# Editing a minibinder against the flagellar export chaperone FliS

The target is the flagellar export chaperone FliS from Micrococcales.

Target sequence: MSASPARLLVMLYDRLLLDLARAQTAQQSESWEVARENLLHAQDIIGELAGSLNVDAWDGAQNLLGIYNYTGTALMNANIYRNVELTRECITILEPLRQSWHDAAAQPLASAPIGHLGTLA

Starting binder sequence: SEEEEIAKELGKELAEILKDRFDDLMEVHDTAESPEERKERLEEVVEDFQEKMADFLEKVKEINEELQ

Every structure and outcome here is a computer prediction, untested in the laboratory.

## F to L at position 22

In the binder's first helix, F22 rests against the target's G66 and I67. What happens when leucine replaces the ring?

The mutant is predicted to bind more tightly and becomes the reference, the design that subsequent edits build on and are compared with. L22 keeps both contacts and reaches the target's N63, while the backbones of binder G11 and A15 gain hydrogen bonds to target W58 and N63. The smaller side chain may let the helix settle closer.

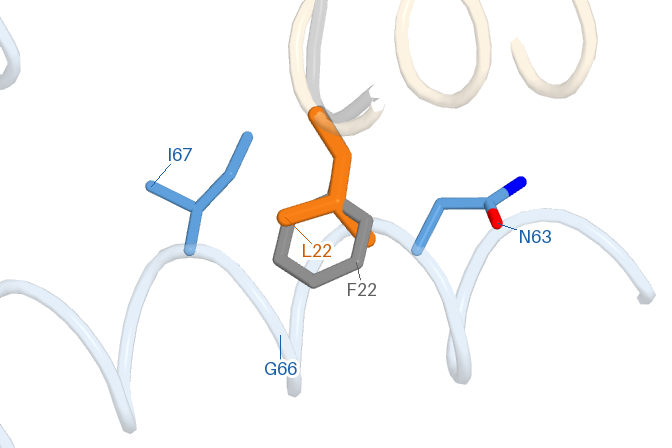
F to L at binder position 22, with the old side chain gray, the new one orange, and target N63, G66 and I67 blue. In every panel, a dashed line is a polar contact in that particular model; the description keeps to bonds found in a majority of the models.

## L to I at position 25

One turn along, L25 packs against the target's Y70 and I93. Does it matter if isoleucine, an isomer, takes over?

It brings a large predicted loss, so leucine stays. I25 touches the same partners, so the contacts alone offer no explanation. Branching next to the backbone may suit the helix or the available space poorly.

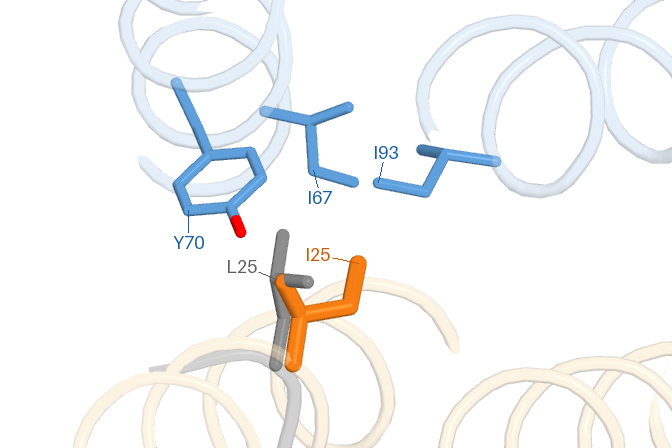
L to I at position 25, with target I67, Y70 and I93.

## R to S at position 38

From the second helix, R38 hydrogen-bonds to the target's Y70, and both packs against and forms a salt bridge with its E89. How does serine fare here?

The mutant is predicted to bind far more weakly, and no reliable bound arrangement emerges. Serine is short and uncharged, so it probably cannot replace arginine's links to these partners.

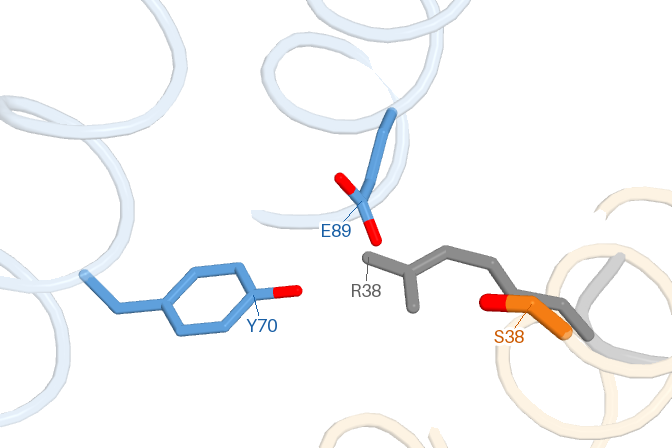
R to S at position 38, with target Y70 and E89.

## A to L at position 15

The binder's A15 lies against target W58 and D59, its backbone hydrogen-bonded to target N63. What does a larger hydrophobic side chain do?

Leucine causes a large predicted loss, leaving the binder's placement uncertain. The helices seem to approach too closely here to admit it.

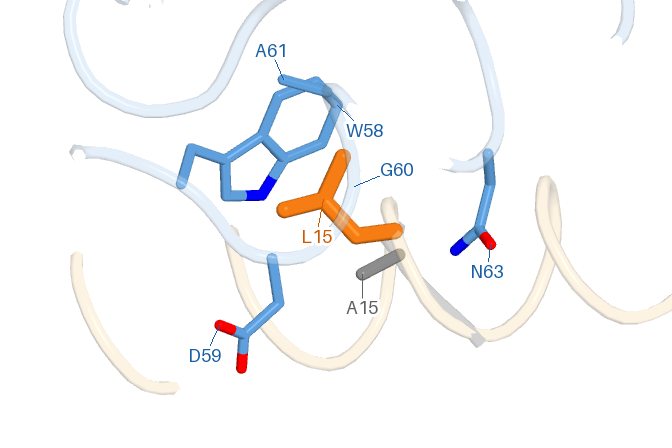
A to L at position 15, overlaid on the reference's pose, with target W58, D59, G60, A61 and N63.

## A to S at position 15

What if the same alanine, beside the target's W58, D59 and N63, gains just a hydroxyl group?

Serine gives a predicted loss, milder than leucine's. S15 keeps the backbone bond and adds hydrogen bonds to target N63 and the backbone of target G60, but no longer packs on W58 or D59. Those bonds apparently fail to repay the lost fit and the cost of taking a hydroxyl out of water.

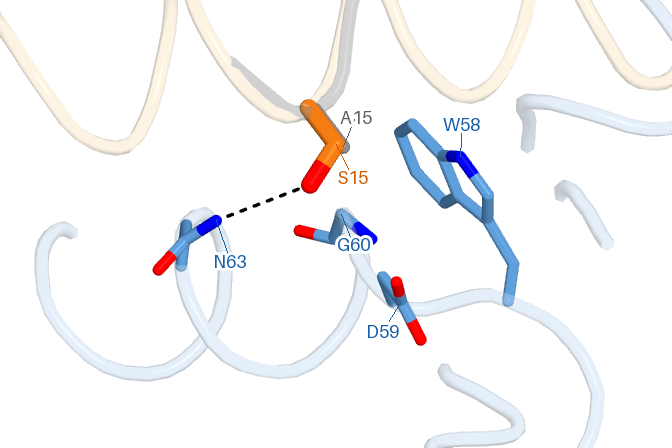
A to S at position 15, with target W58, D59, G60 and N63.

## L to F at position 25

Back at L25, which meets the target's Y70 and I93, how does an aromatic ring compare?

The predicted loss is large, and the complex cannot be modelled with confidence. Since isoleucine also fares badly, this site seems to need leucine's shape as well as its hydrophobicity.

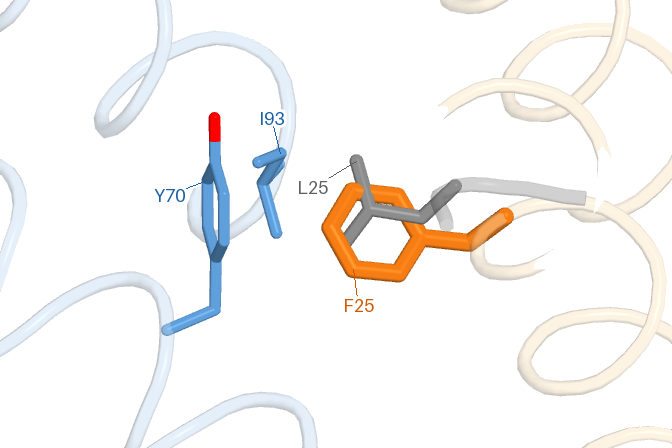
L to F at position 25, with target Y70 and I93.

## A to V at position 15

Valine is between alanine and leucine in size. What does it do in place of A15, against the target's W58 and D59?

This mutant is predicted to bind much more weakly, with no dependable docking position. All three replacements are larger than alanine and the two bulkiest fare worst, suggesting room for little beyond a methyl group.

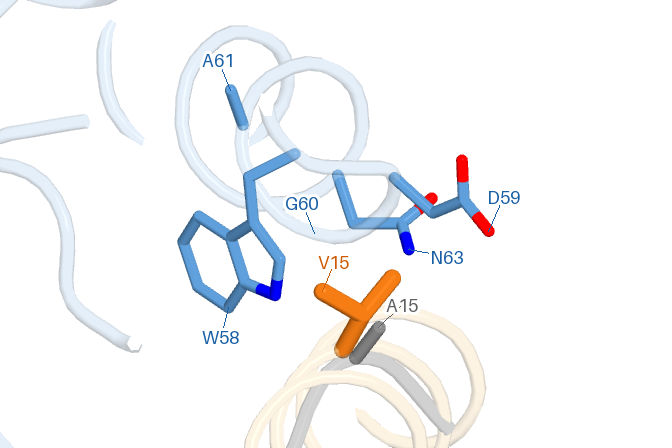
A to V at position 15, overlaid on the reference's pose, with target W58, D59, G60, A61 and N63.

## K to L at position 19

The binder's K19 leans on the target's N63. What follows from swapping its charged chain for a hydrophobic one?

A large predicted loss follows, and the binding mode becomes unclear. One packing contact hardly explains so much, though a flexible, water-friendly lysine may suit this polar patch better. The reference still carries only the position 22 edit.

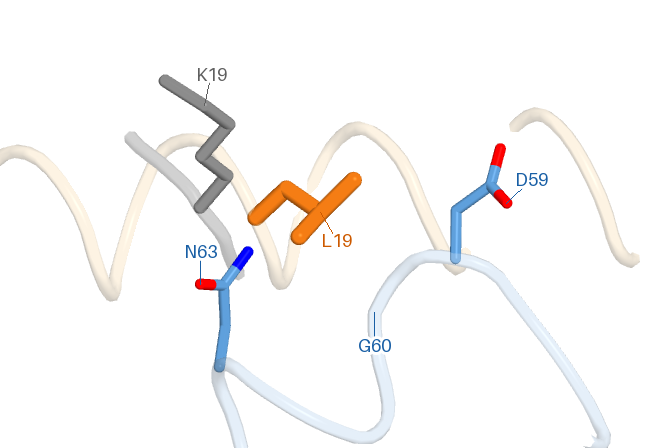
K to L at position 19, with target D59, G60 and N63.

## F to M at position 56

F56, in the second helix, has no lasting contact with the target. Does methionine there make a difference?

The mutant is predicted to bind more weakly and is dropped. M56 makes no lasting contact either, although binder L14 now touches target W101. The contacts leave the loss unexplained; altered packing within the binder is one possibility.

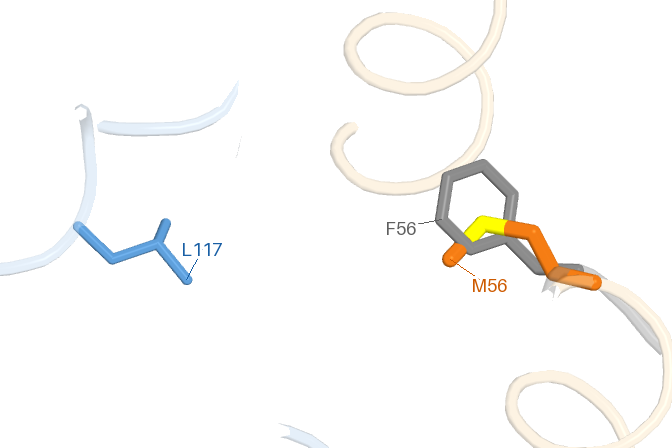
F to M at position 56, with target L117.

## P to L at position 35

P35 sits at the start of the second helix, without a stable target partner. What does leucine do there?

It delivers a predicted gain and joins L22 in the reference. L35 packs against the target's E85, plausibly extending the interface along the glutamate's carbon chain. This comes despite binder K39 nearing the like-charged target R88, and binder R38 losing its packing against target E89.

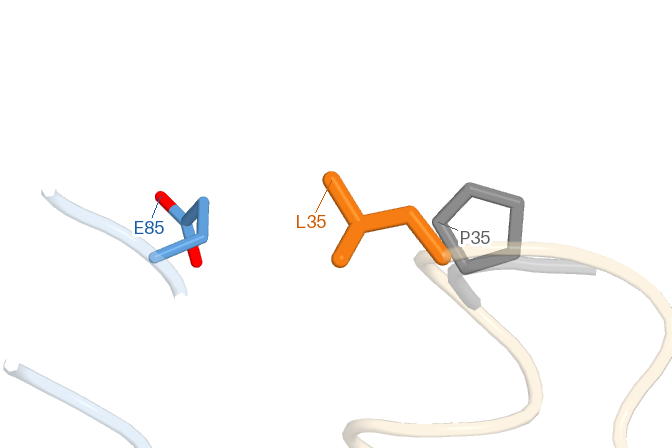
P to L at position 35, with target E85.

## R to Y at position 21

In the first helix, R21 packs on the target's I93 and hydrogen-bonds to its backbone. How does tyrosine compare?

The mutant is predicted to bind far more tightly and becomes the reference. Y21 preserves both interactions and adds packing against target I67 and L97, while binder R38 packs on target E89 again. The ring probably suits this hydrophobic patch better than a charge does, and its hydroxyl can still supply the hydrogen bond.

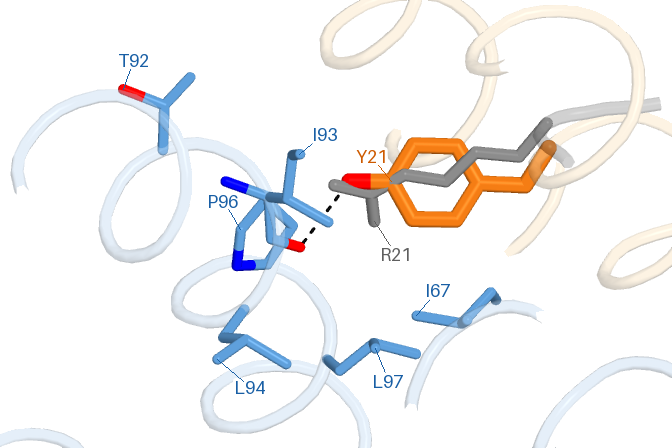
R to Y at position 21, with target I67, T92, I93, L94, P96 and L97.

## E to Y at position 65

Near the binder's C-terminus, E65 holds no steady contact with the target. What does tyrosine bring to this position?

Predicted binding is essentially unchanged, and the edit is not kept. Y65 finds no partner either, so its ring presumably has nothing to contribute.

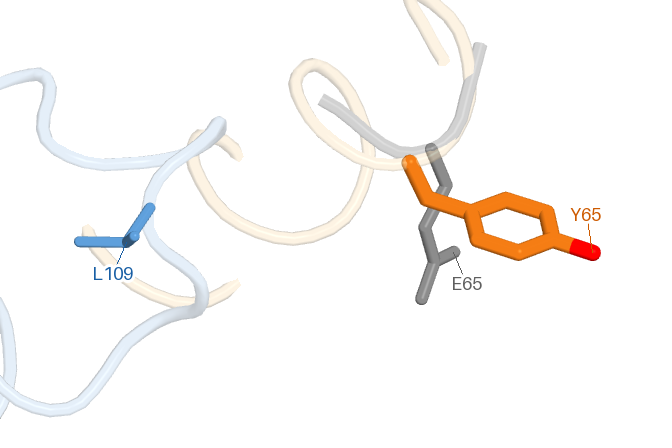
E to Y at position 65, with target L109.

## F to Y at position 49

F49, midway along the second helix, lies on the target's P96 and L97. What is the effect of adding a hydroxyl?

The prediction stays about level, and phenylalanine remains. Y49 retains the packing and hydrogen-bonds to target S100. That bond may merely replace bonds to water, leaving the ring to do the work.

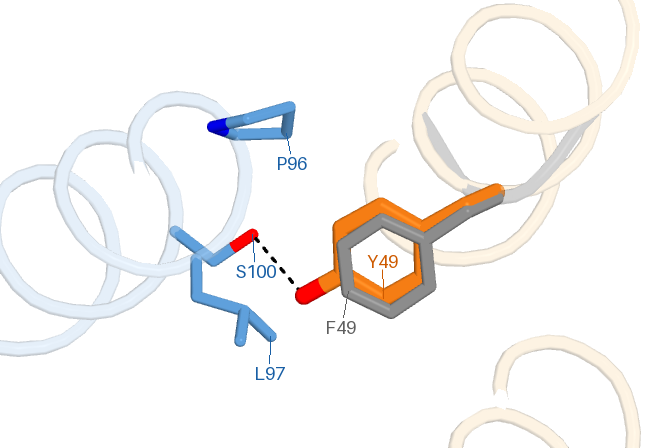
F to Y at position 49, with target P96, L97 and S100.

## S to G at position 34

S34 lies in the loop between the binder's helices, with no persistent target contact. Does glycine's flexibility matter?

There is no appreciable predicted change, so serine stays. G34 is also clear of the target, and the loop appears to tolerate either residue.

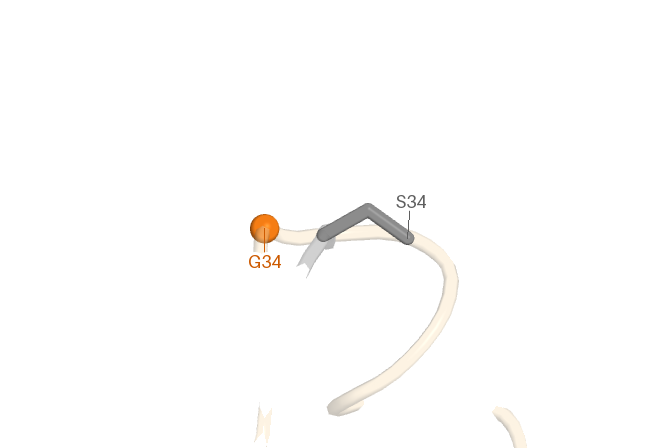
S to G at position 34, with no target residue near enough to draw.

## F to L at position 56

What about leucine in place of F56, which has no regular partner on the target?

This mutant is predicted to bind about as tightly as the reference, which stands. L56 likewise makes no steady contact. Leucine may support the binder's own packing better than flexible methionine, although the two are tested on different references.

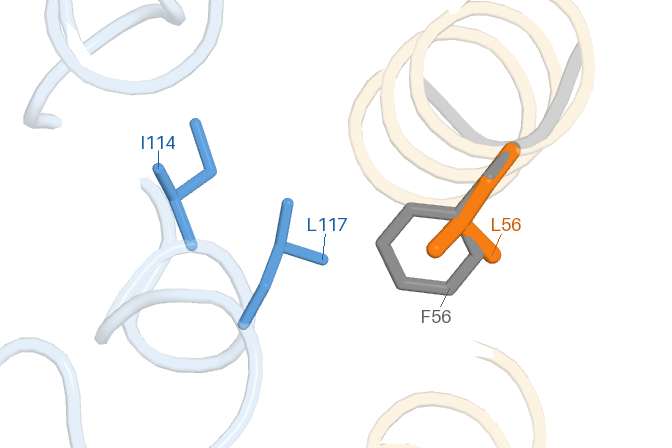
F to L at position 56, with target I114 and L117.

## G to Y at position 11

The binder's G11 hydrogen-bonds through its backbone to the target's W58. What happens when it acquires a large side chain?

Predicted binding hardly moves, and glycine is retained. Y11 keeps the bond and packs against target W58, L117 and L120. There seems to be room, but the added contacts bring no evident benefit.

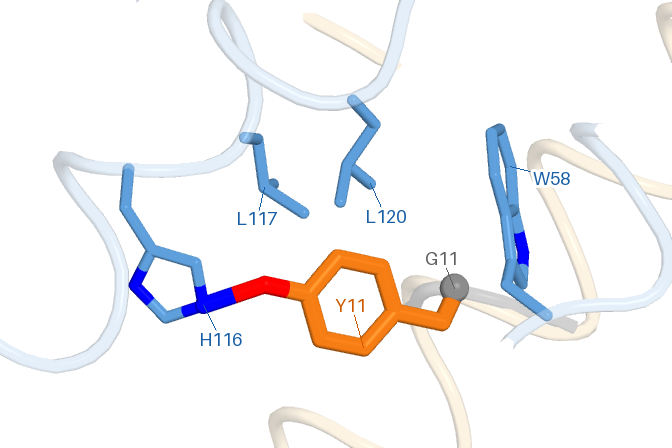
G to Y at position 11, with target W58, H116, L117 and L120.

## R to P at position 38

R38 still links the second helix to the target's Y70 and E89. How does the design respond to proline?

The result is a large predicted loss. P38 makes no steady contact and the binder shifts: its G11 and L14 leave target W58, its A15 leaves D59, and its L10, L14 and A15 meet the target's L109 or L117. As with serine, losing arginine's links is the likely cause, and proline may also distort the helix.

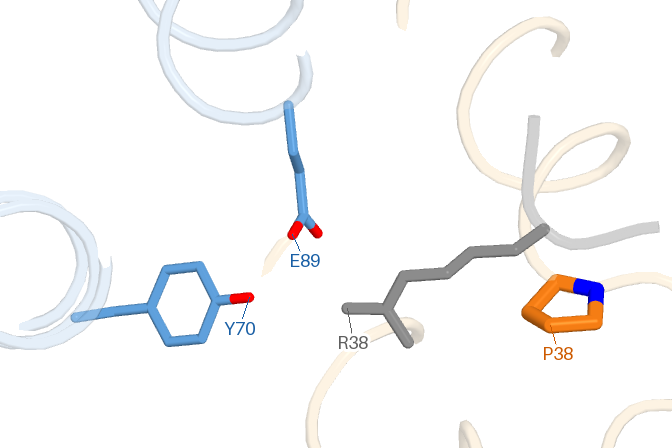
R to P at position 38, with target Y70 and E89.

## E to K at position 65

What does reversing the charge do at E65, which has no lasting target partner?

Predicted binding is much the same, and the reference is unchanged. K65 makes no steady contact, and the backbone of binder L57 loses a hydrogen bond to target Q107 without evident cost. As tyrosine is also neutral, this position seems to matter little.

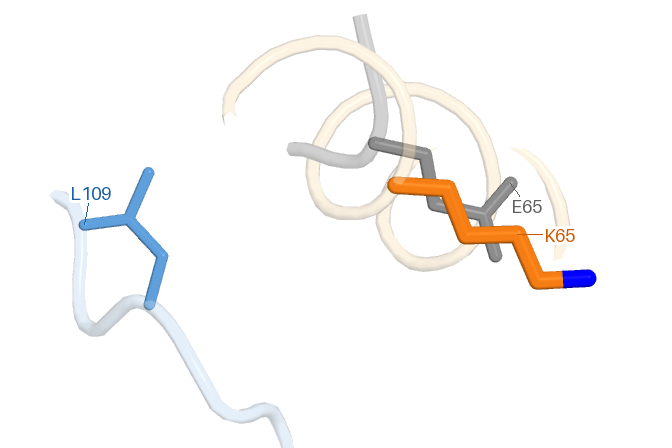
E to K at position 65, with target L109.

## What the predictions favor against FliS

The best design combines F to L at position 22, P to L at position 35 and R to Y at position 21. It is predicted to bind far more tightly than the starting binder, with a confidently modelled interface.

Final binder sequence: SEEEEIAKELGKELAEILKDYLDDLMEVHDTAESLEERKERLEEVVEDFQEKMADFLEKVKEINEELQ

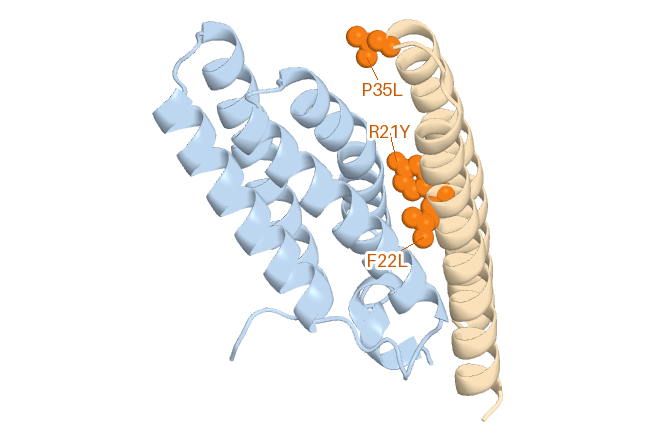
The final complex, with the target pale blue, the binder pale orange and the side chains that differ from the start as orange spheres.

The predictions favor closely fitted hydrophobic packing along the first helix: tyrosine at 21 against the target's I67, I93 and L97, leucine at 22 over its G66 and I67, and leucine at 25 on its I93. Toward the target's D59 and N63, they favor a small alanine at 15 and lysine at 19.

On the second helix, they favor arginine at 38 for the target's Y70 and E89, leucine at 35 against its E85, and either tested ring at 49 over its P96 and L97. Binder L14 and L18 on target W58, and binder L42 and V46 around target T92, also contribute contacts, though no mutant tests them.

The edits to avoid are enlarging position 15, reshaping leucine 25, removing arginine 38, and placing leucine at 19 or methionine at 56. Extra contacts alone, as with tyrosine at 11 or 49, do not ensure a predicted gain.